Substitutions in a minibinder directed at an ABM domain-containing protein

The target was an ABM domain-containing protein from Pteridaceae, possibly a single domain of it, with this sequence: MQEACKHAFQELEAAPIVYSAPLTAPLFLCFNWNEVFEKYGFTDQTSSFHVVAFRSVRKRDTDENALTRINNVALEEARKSGGLVRYWAGRPNAQRQCLEASVWESRAAAERAARRPAYAEAMKEAATLYESYTLERYSITATVDHLPAFKLIDTTSRYI

The site combined a largely nonpolar stretch of helices and loops with acidic residues and a strand near the C-terminus. The starting design was a 63-residue, three-helix minibinder: MTEKEILLKKIIFYMKMITKYGGKAEEPKEEFLEVLKEESVEDLKKYEKQLYKQYKIVMRKNS

Predicted complex (target, then binder):
């Protein structure tokens, strides 16, 4: 993965809608994707990314410190695995709804990270702290105009 | 119509067209559309610009 891509995606900024509608806002509205793609000139010949959106509702009595610790373990494992371009996590809103997003060089890189034992254990433990969650996977490709074209690949939901 | 109402109408139209012509993207959820009504005009302008660019990409592929 090129350092230029990591630098570019560090400029990804969340739109206010991620706090108003973290469960339902379309991913392409959640961040300033167009500005980043335009500024860094990503092309359809050289740029394709995999994005995982995690949308959740925390239980009323969730231990926030425990969840933070668990998620930090998973993030560190993801960083060790390689291919993670950007991670962003919003704080939960007043309805305990939250959006988190990770940008990966490829789906394979995201899947490798998910198979790491400490990552998998962290995710299993974290699942007990949510009332519900949805995992969405997207492919994002650059167009000739340096704009992102989004394709939803799959969705996995769990309700407790 | 007010400026806000015009923006909302454009946003909803673009989202429906992107969904209809852009593959298997889901229709906008009613819950999300209700949240949009409470967003500021300043934020709605940003969403409209971003959606318009996506709308143009989708319609170009279908023209």
């Amino acid at each position: 993965m090129q350092e230029a891509c990591k630098h570019a995606f560090q400029e990804l900024e969340a739109a206010p809608i991620v706090y108003s509608a973290p469960l339902t806002a379309p991913l392409f509205l959640c961040f300033n994707w167009n500005e980043v793609f335009e500024k860094y000139g990503f092309t359809d010949q050289t740029s394709s990314f995999h994005v995982v959106a995690f949308r959740s509702v925390r239980k009323r009595d969730t231990d926030e410190n425990a969840l933070t610790r668990i998620n930090n373990v998973a993030l560190e494992e993801a960083r060790k695995s390689g291919g993670l371009v950007r991670y962003w996590a919003g704080r939960p809103n007043a309805q305990r709804q939250c959006l988190e997003a990770s940008v990966w060089e490829s789906r394979a890189a995201a899947e490798r990270a998910a198979r790491r034992p400490a990552y998998a254990e962290a995710m299993k433990e974290a699942a007990t702290l949510y009332e519900s969650y949805t995992l969405e996977r997207y492919s994002i490709t650059a167009t000739v105009d340096h704009l992102p074209a989004f394709k939803l690949i799959d969705t996995t939901s769990r309700y407790i | 119509m007010t400026e806000k109402e015009i923006l909302l109408k454009k946003i909803i139209f673009y989202m429906k067209m992107i969904t209809k012509y852009g593959g298997k993207a889901e229709e906008p959820k009613e819950e999300f559309l209700e949240v949009l009504k409470e967003e500021s005009v300043e934020d709605l302008k940003k969403y409209e610009k971003q959606l318009y660019k996506q709308y143009k990409i989708v319609m170009r592929k279908n023209s």

Initially, binder Phe32 lay against target Ile17, Ala21 and neighboring residues, while binder helix 3 ran from target Pro16 toward Glu38 and Leu147. All structures and outcomes were computed predictions; none came from an assay.

1. When Ile18Val was applied, predicted binding stayed about the same. In binder helix 1, isoleucine had only grazed target Phe28, whereas valine rested against it, and binder Gln54 gained contact with target Phe28 and Phe150. Either branched nonpolar residue appeared acceptable, and the starting design remained the current lead.

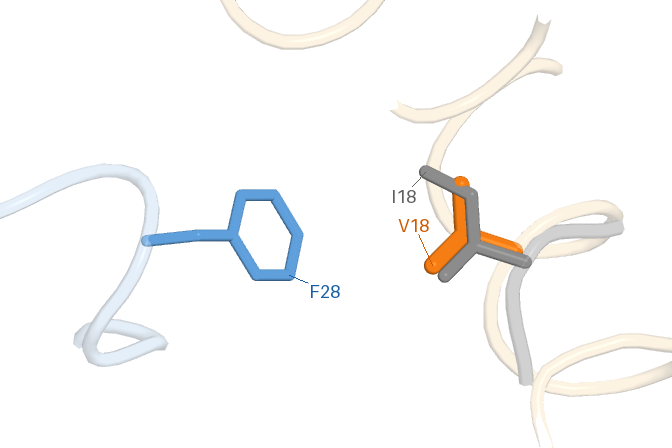
Ile18Val beside target Phe28, with the old side chain gray, the new one orange and the target blue. Each close-up shows one of several predicted models, with close polar atoms joined by dashes; the discussion ignores those that don't recur across predictions.

2. Phe32Asp was predicted to make a looser binder than the current lead. The helix 2 ring had covered target Ile17, Ala21, Thr24, Ala25, Pro26 and Leu29. Aspartate retained Ala21 and hydrogen-bonded to Thr24, and the binder shifted. A small charged group probably could not replace that broad nonpolar coverage.

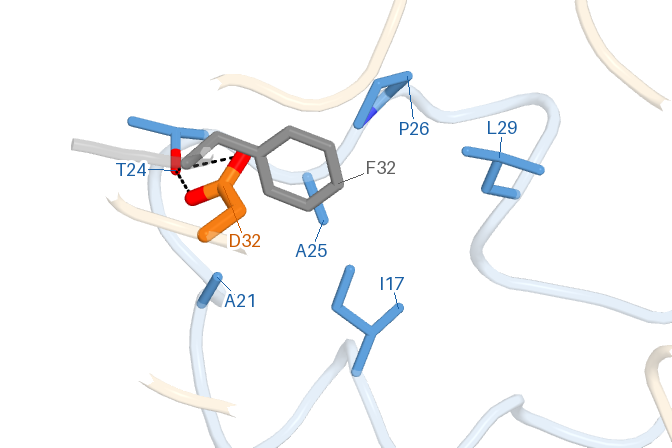
Phe32Asp with target Ile17, Ala21, Thr24, Ala25, Pro26 and Leu29.

3. The predicted effect of Asp43Ile, Gln50Ser and Gln54Leu, all in helix 3, was a reduction in binding. Position 43 still met target Pro16, but the glutamines' hydrogen bonds to the target backbone disappeared: from position 50 to Phe28 and Phe31, and from 54 to Pro148. Both replacements merely brushed target Asn34. The lost bonds may have mattered, although no substitution was isolated.

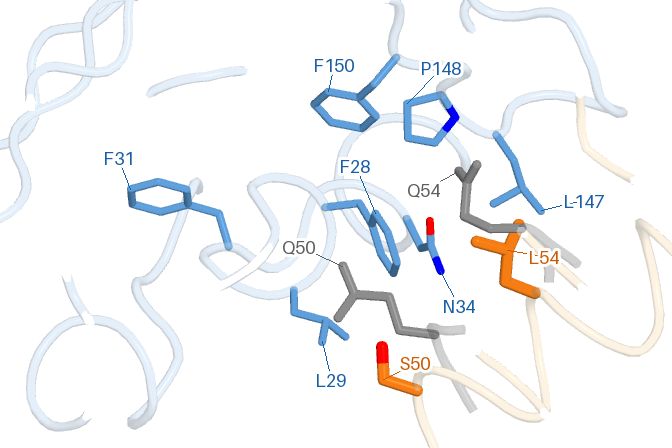
Gln50Ser and Gln54Leu with target residues including Phe28, Phe31, Asn34 and Pro148.

4. Lys24Gln, Lys46Ala and Lys61Ala rendered the modelled binder far more potent at binding. None of these lysines had made steady target contact. In a shifted pose, loop residue Gln24 lay against target Phe28 and hydrogen-bonded to the backbone of Pro148 and Phe150, as suits an amide that both donates and accepts. In helix 3, Ala61 met target Leu147 and Ala46 grazed Pro16. Binder Met15 moved from target Pro26 to Leu29, and binder Ile18 engaged Phe28 and Leu29. All three substitutions were carried forward in the current lead.

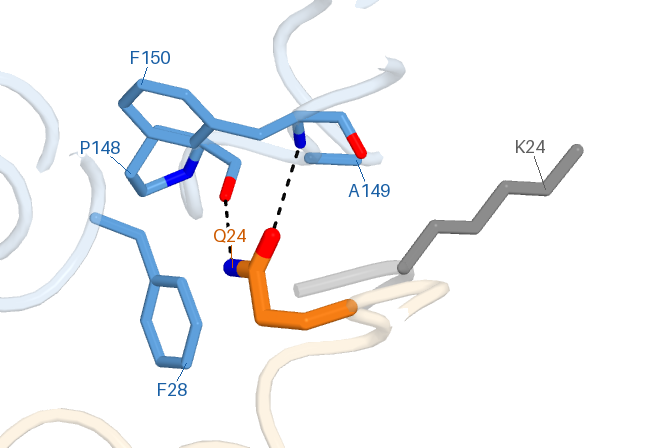
Lys24Gln with target Phe28, Pro148, Ala149 and Phe150, the old binder overlaid on the new pose.

5. Against the target, the Glu31Asn variant was predicted to perform worse than the current lead. Both side chains at this helix 2 position rested on target Thr24, so the contacts did not explain the decline.

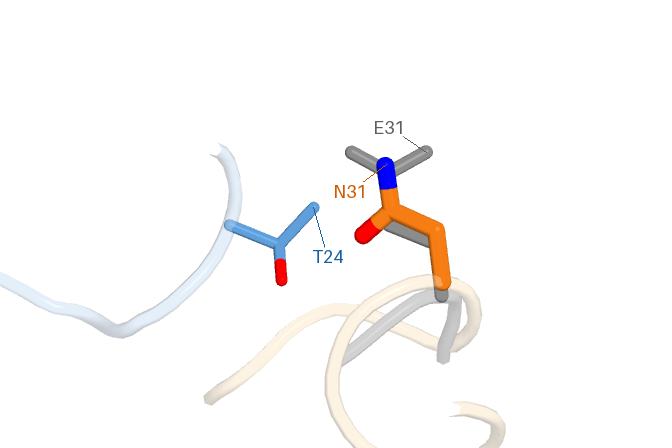
Glu31Asn beside target Thr24.

6. Once Glu31Asn, Glu39Asp and Ile57Trp were introduced, the computed interaction weakened greatly. Asn31 scarcely reached target Thr24, and the shorter loop residue Asp39 lost the hydrogen bond to target Ser20. In helix 3, the bulky Trp57 exchanged target Asn34, Glu35 and Glu38 for Thr143, Asp145 and Leu147. The decline exceeded that of Glu31Asn alone, suggesting a cost from one or both other substitutions.

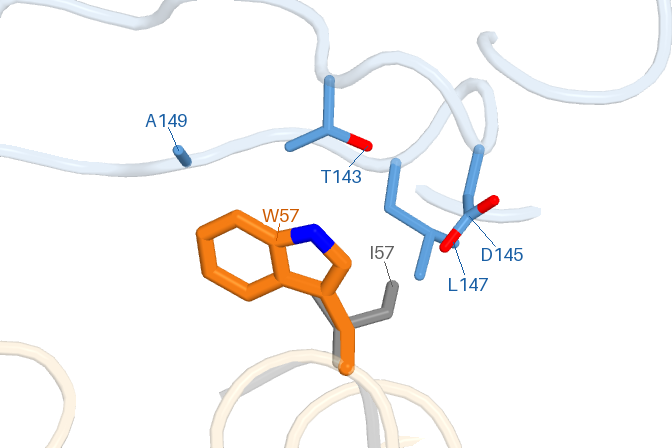
Ile57Trp with target Thr143, Asp145, Leu147 and Ala149, the old binder overlaid on the new pose.

7. When Tyr47Val, Val58His and Ala61Lys were applied, predicted binding weakened sharply. Position 47 moved from target Ile17 to Leu29, while positions 58 and 61 both lost target Leu147. The binder shifted, and its Gln24 lost the bond to target Pro148. Larger polar residues plausibly suited the leucine surface poorly.

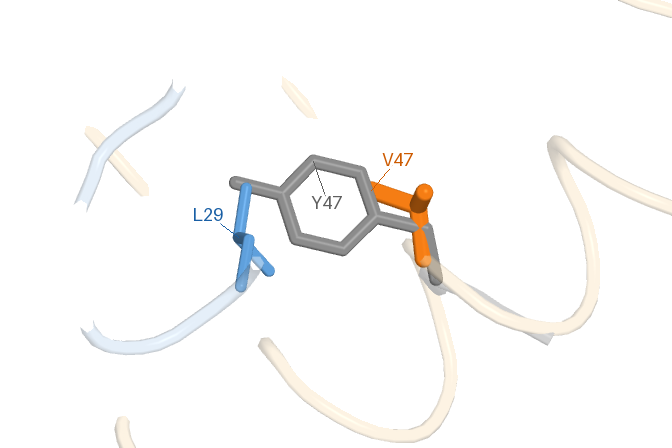
Tyr47Val with target Leu29, the old binder overlaid on the new pose.

8. Val35Asp was predicted to make the binder neither tighter nor looser. Aspartate kept this helix 2 position's contact with target Ala21 and added a hydrogen bond to Thr24, which may have offset the cost of placing a charge there. The substitution was not retained.

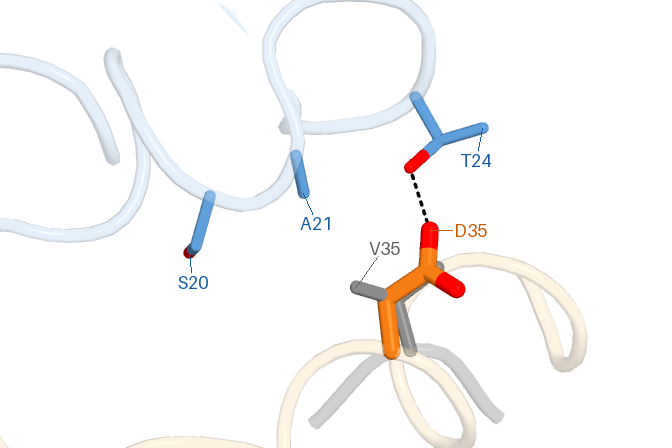
Val35Asp with target Ser20, Ala21 and Thr24.

9. The computed effect of Ala25Val, Leu36Glu and Ala46Leu was a large reduction in binding. Position 25 traded marginal contact with target Phe150 for Pro26 and Phe28, while positions 36 and 46 still only skimmed target Ile17 and Pro16, respectively. Binder Glu31 lost target Thr24, but these modest changes did not readily explain the result.

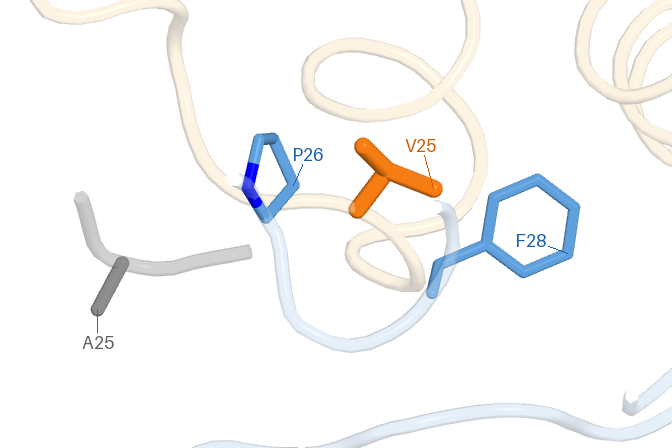
Ala25Val with target Pro26 and Phe28, the old binder overlaid on the new pose.

10. Gln24Asn rendered the modelled binder far less potent at binding. Asparagine still touched target Phe28 but lost the backbone hydrogen bonds to Pro148 and Phe150. Binder Pro28 and Glu31 also left target Pro26 and Thr24. One methylene shorter, the amide apparently could not reach the strand.

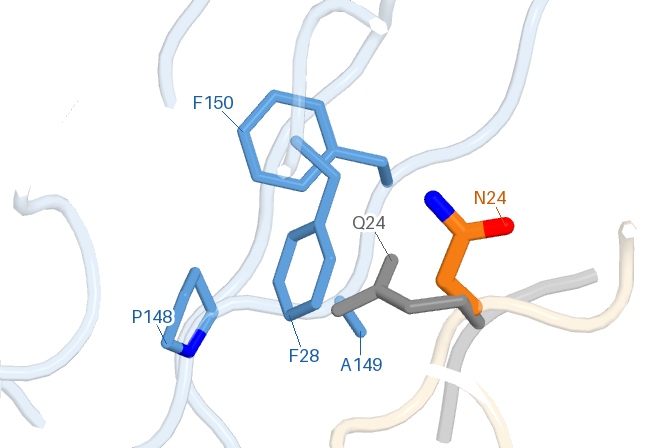
Gln24Asn with target Phe28, Pro148, Ala149 and Phe150.

11. Against the target, the Val58Ser variant was predicted to perform far worse than the current lead. Valine had rested on target Leu147, whereas serine found no steady partner. The pose changed, and binder helix 1 lost contacts with target Phe28 and Leu29. The nonpolar contact near the end of helix 3 may therefore have helped orient the whole binder.

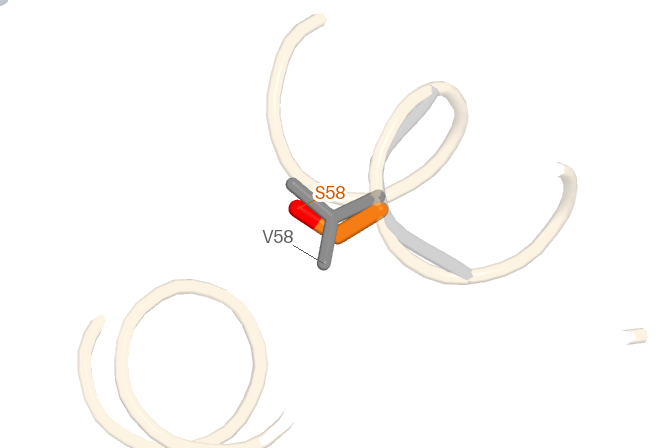
Val58Ser with the old binder overlaid on the new pose and no target residue near enough to draw.

12. Once Tyr47Ile, Ile57His and Ala61His were introduced, the modelled interaction weakened. Position 47 moved from target Ile17 to Leu29, His57 left the target's Glu38 helix and hydrogen-bonded to Asp145, and His61 lost target Leu147. As the binder shifted, its Ile18 and Thr19 left target Phe28. The new bond apparently did not compensate.

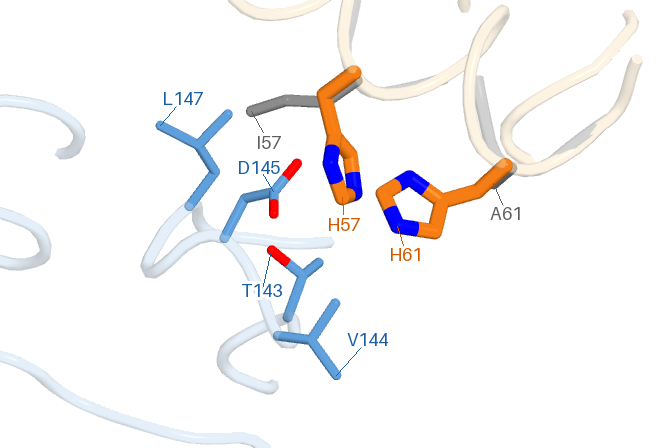
Ile57His and Ala61His with target Thr143, Val144, Asp145 and Leu147, the old binder overlaid on the new pose.

13. When Tyr14Leu, Tyr47Phe and Ile57Arg were applied, predicted binding was essentially unchanged. Position 14 made no steady target contact before or after, and Phe47 gave up target Ile17 for a glancing contact with Leu29. Arg57 lost target Asn34 and Glu35 but formed a salt bridge with Glu38. Gains and losses may have balanced, and the current lead was kept.

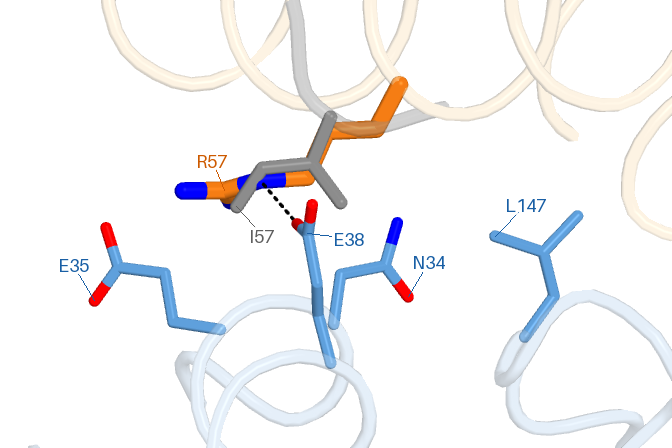
Ile57Arg with target Asn34, Glu35, Glu38 and Leu147.

14. Gly23Leu, Glu31Gln and Tyr47Leu were predicted to make a much looser binder. Where the loop glycine had grazed target Ala149, leucine engaged Leu147 and Ala149 and formed a backbone hydrogen bond with Phe150. However, Gln31 nearly lost target Thr24, Leu47 exchanged target Ile17 for Leu29, and binder helix 1 lost contacts with target Phe28 and Leu29. No single substitution could be held responsible.

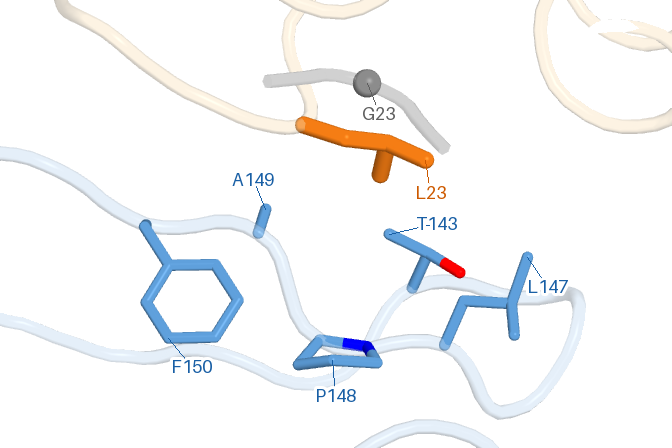
Gly23Leu with target Thr143, Leu147, Pro148, Ala149 and Phe150.

15. The predicted effect of Ile18Arg was a large reduction in binding. Isoleucine had contacted target Phe28 and Leu29; arginine kept Phe28 and reached Leu147 and the Pro148 backbone. The binder shifted, and its Thr19 and Gln24 lost target Phe28. A long, charged side chain probably disrupted the fit around that ring.

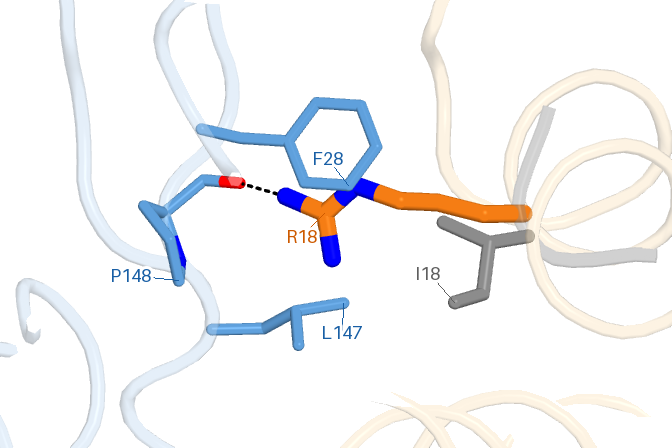
Ile18Arg with target Phe28, Leu147 and Pro148, the old binder overlaid on the new pose.

16. Met15Gln rendered the modelled binder more potent at binding. Both residues at this helix 1 position lay against target Leu29. The gains appeared in helix 3, where Gln54 added hydrogen bonds to the backbone and side chain of target Glu35, and Ala61 reached target Asp145. The benefit thus seemed indirect, and this variant became the current lead.

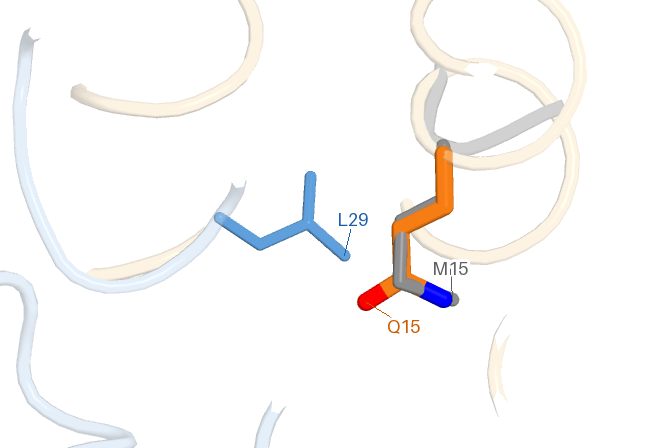
Met15Gln beside target Leu29.

17. Against the target, the Gln54Leu variant was predicted to perform far worse than the current lead. Glutamine had touched target Asn32 and hydrogen-bonded to Asn34 and Glu35. Leucine, whose side chain cannot form such bonds, merely rested on Asn34. Losing this polar network was the likely cause.

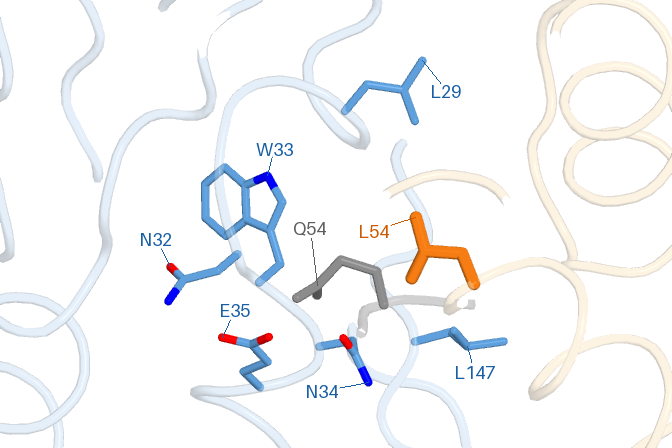
Gln54Leu with target residues including Asn32, Trp33, Asn34 and Glu35.

18. Once Ile18Val, Gln54Met and Arg60Leu were introduced, the computed interaction weakened greatly. Val18 kept target Phe28, but Met54 exchanged the hydrogen bonds for nonpolar contacts with target Phe28, Leu29 and Leu147, and Leu60 lost the salt bridge to target Glu38. Since Ile18Val had been neutral in the starting design, the polar losses were the likelier explanation.

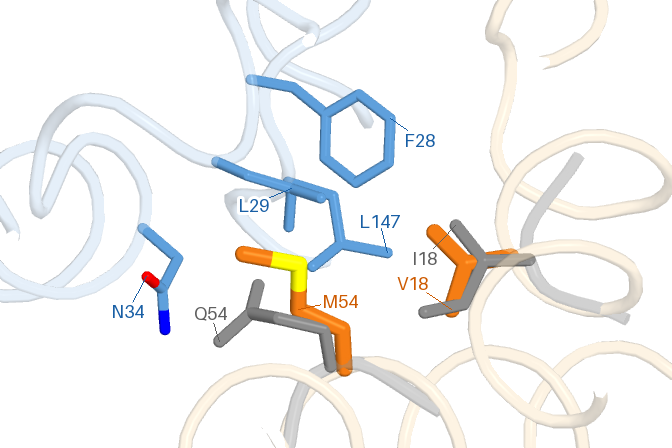
Gln54Met and Ile18Val with target Phe28, Leu29, Asn34 and Leu147, the old binder overlaid on the new pose.

The best design overall was variant 16, carrying Met15Gln, Lys24Gln, Lys46Ala and Lys61Ala. Its interface was modelled with confidence, and its predicted binding was far better than at the start. Its sequence was: MTEKEILLKKIIFYQKMITKYGGQAEEPKEEFLEVLKEESVEDLKAYEKQLYKQYKIVMRANS

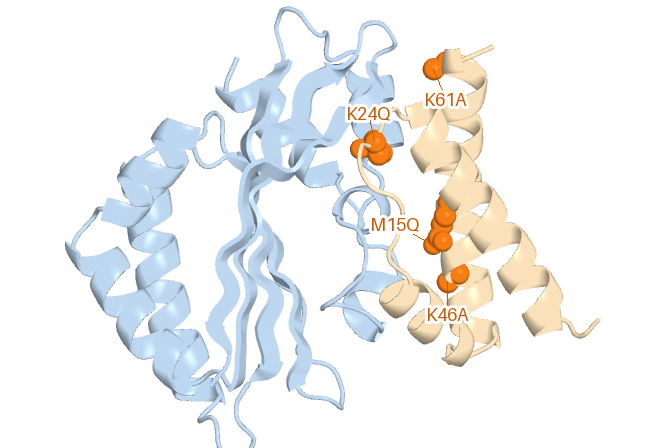
The final complex, with the target pale blue, the binder pale orange and side chains differing from the start as orange spheres.

The predictions favored a binder that covered the target's nonpolar surfaces and reached its backbone with long amides. Coverage came from an aromatic residue at binder position 32 against target Ile17, Ala21 and Pro26, a branched aliphatic residue at 18 against target Phe28, and small nonpolar residues at 58 and 61 near target Leu147. Binder Gln24 bonded to target Pro148 and Phe150, and binder Gln54 to target Asn34 and Glu35; replacing either alone was very costly. Glutamine was preferred to methionine at binder position 15, and glutamate to asparagine at 31. Support for binder Glu39, Tyr47, Ala61 and Arg60 came only from combined substitutions.

The predictions disfavored shortening binder Gln24, making position 54 nonpolar, and placing aspartate at 32, arginine at 18 or serine at 58. Charge was tolerated at binder position 35 and, in one combination, at 57, but added local contacts did not by themselves ensure better predicted binding.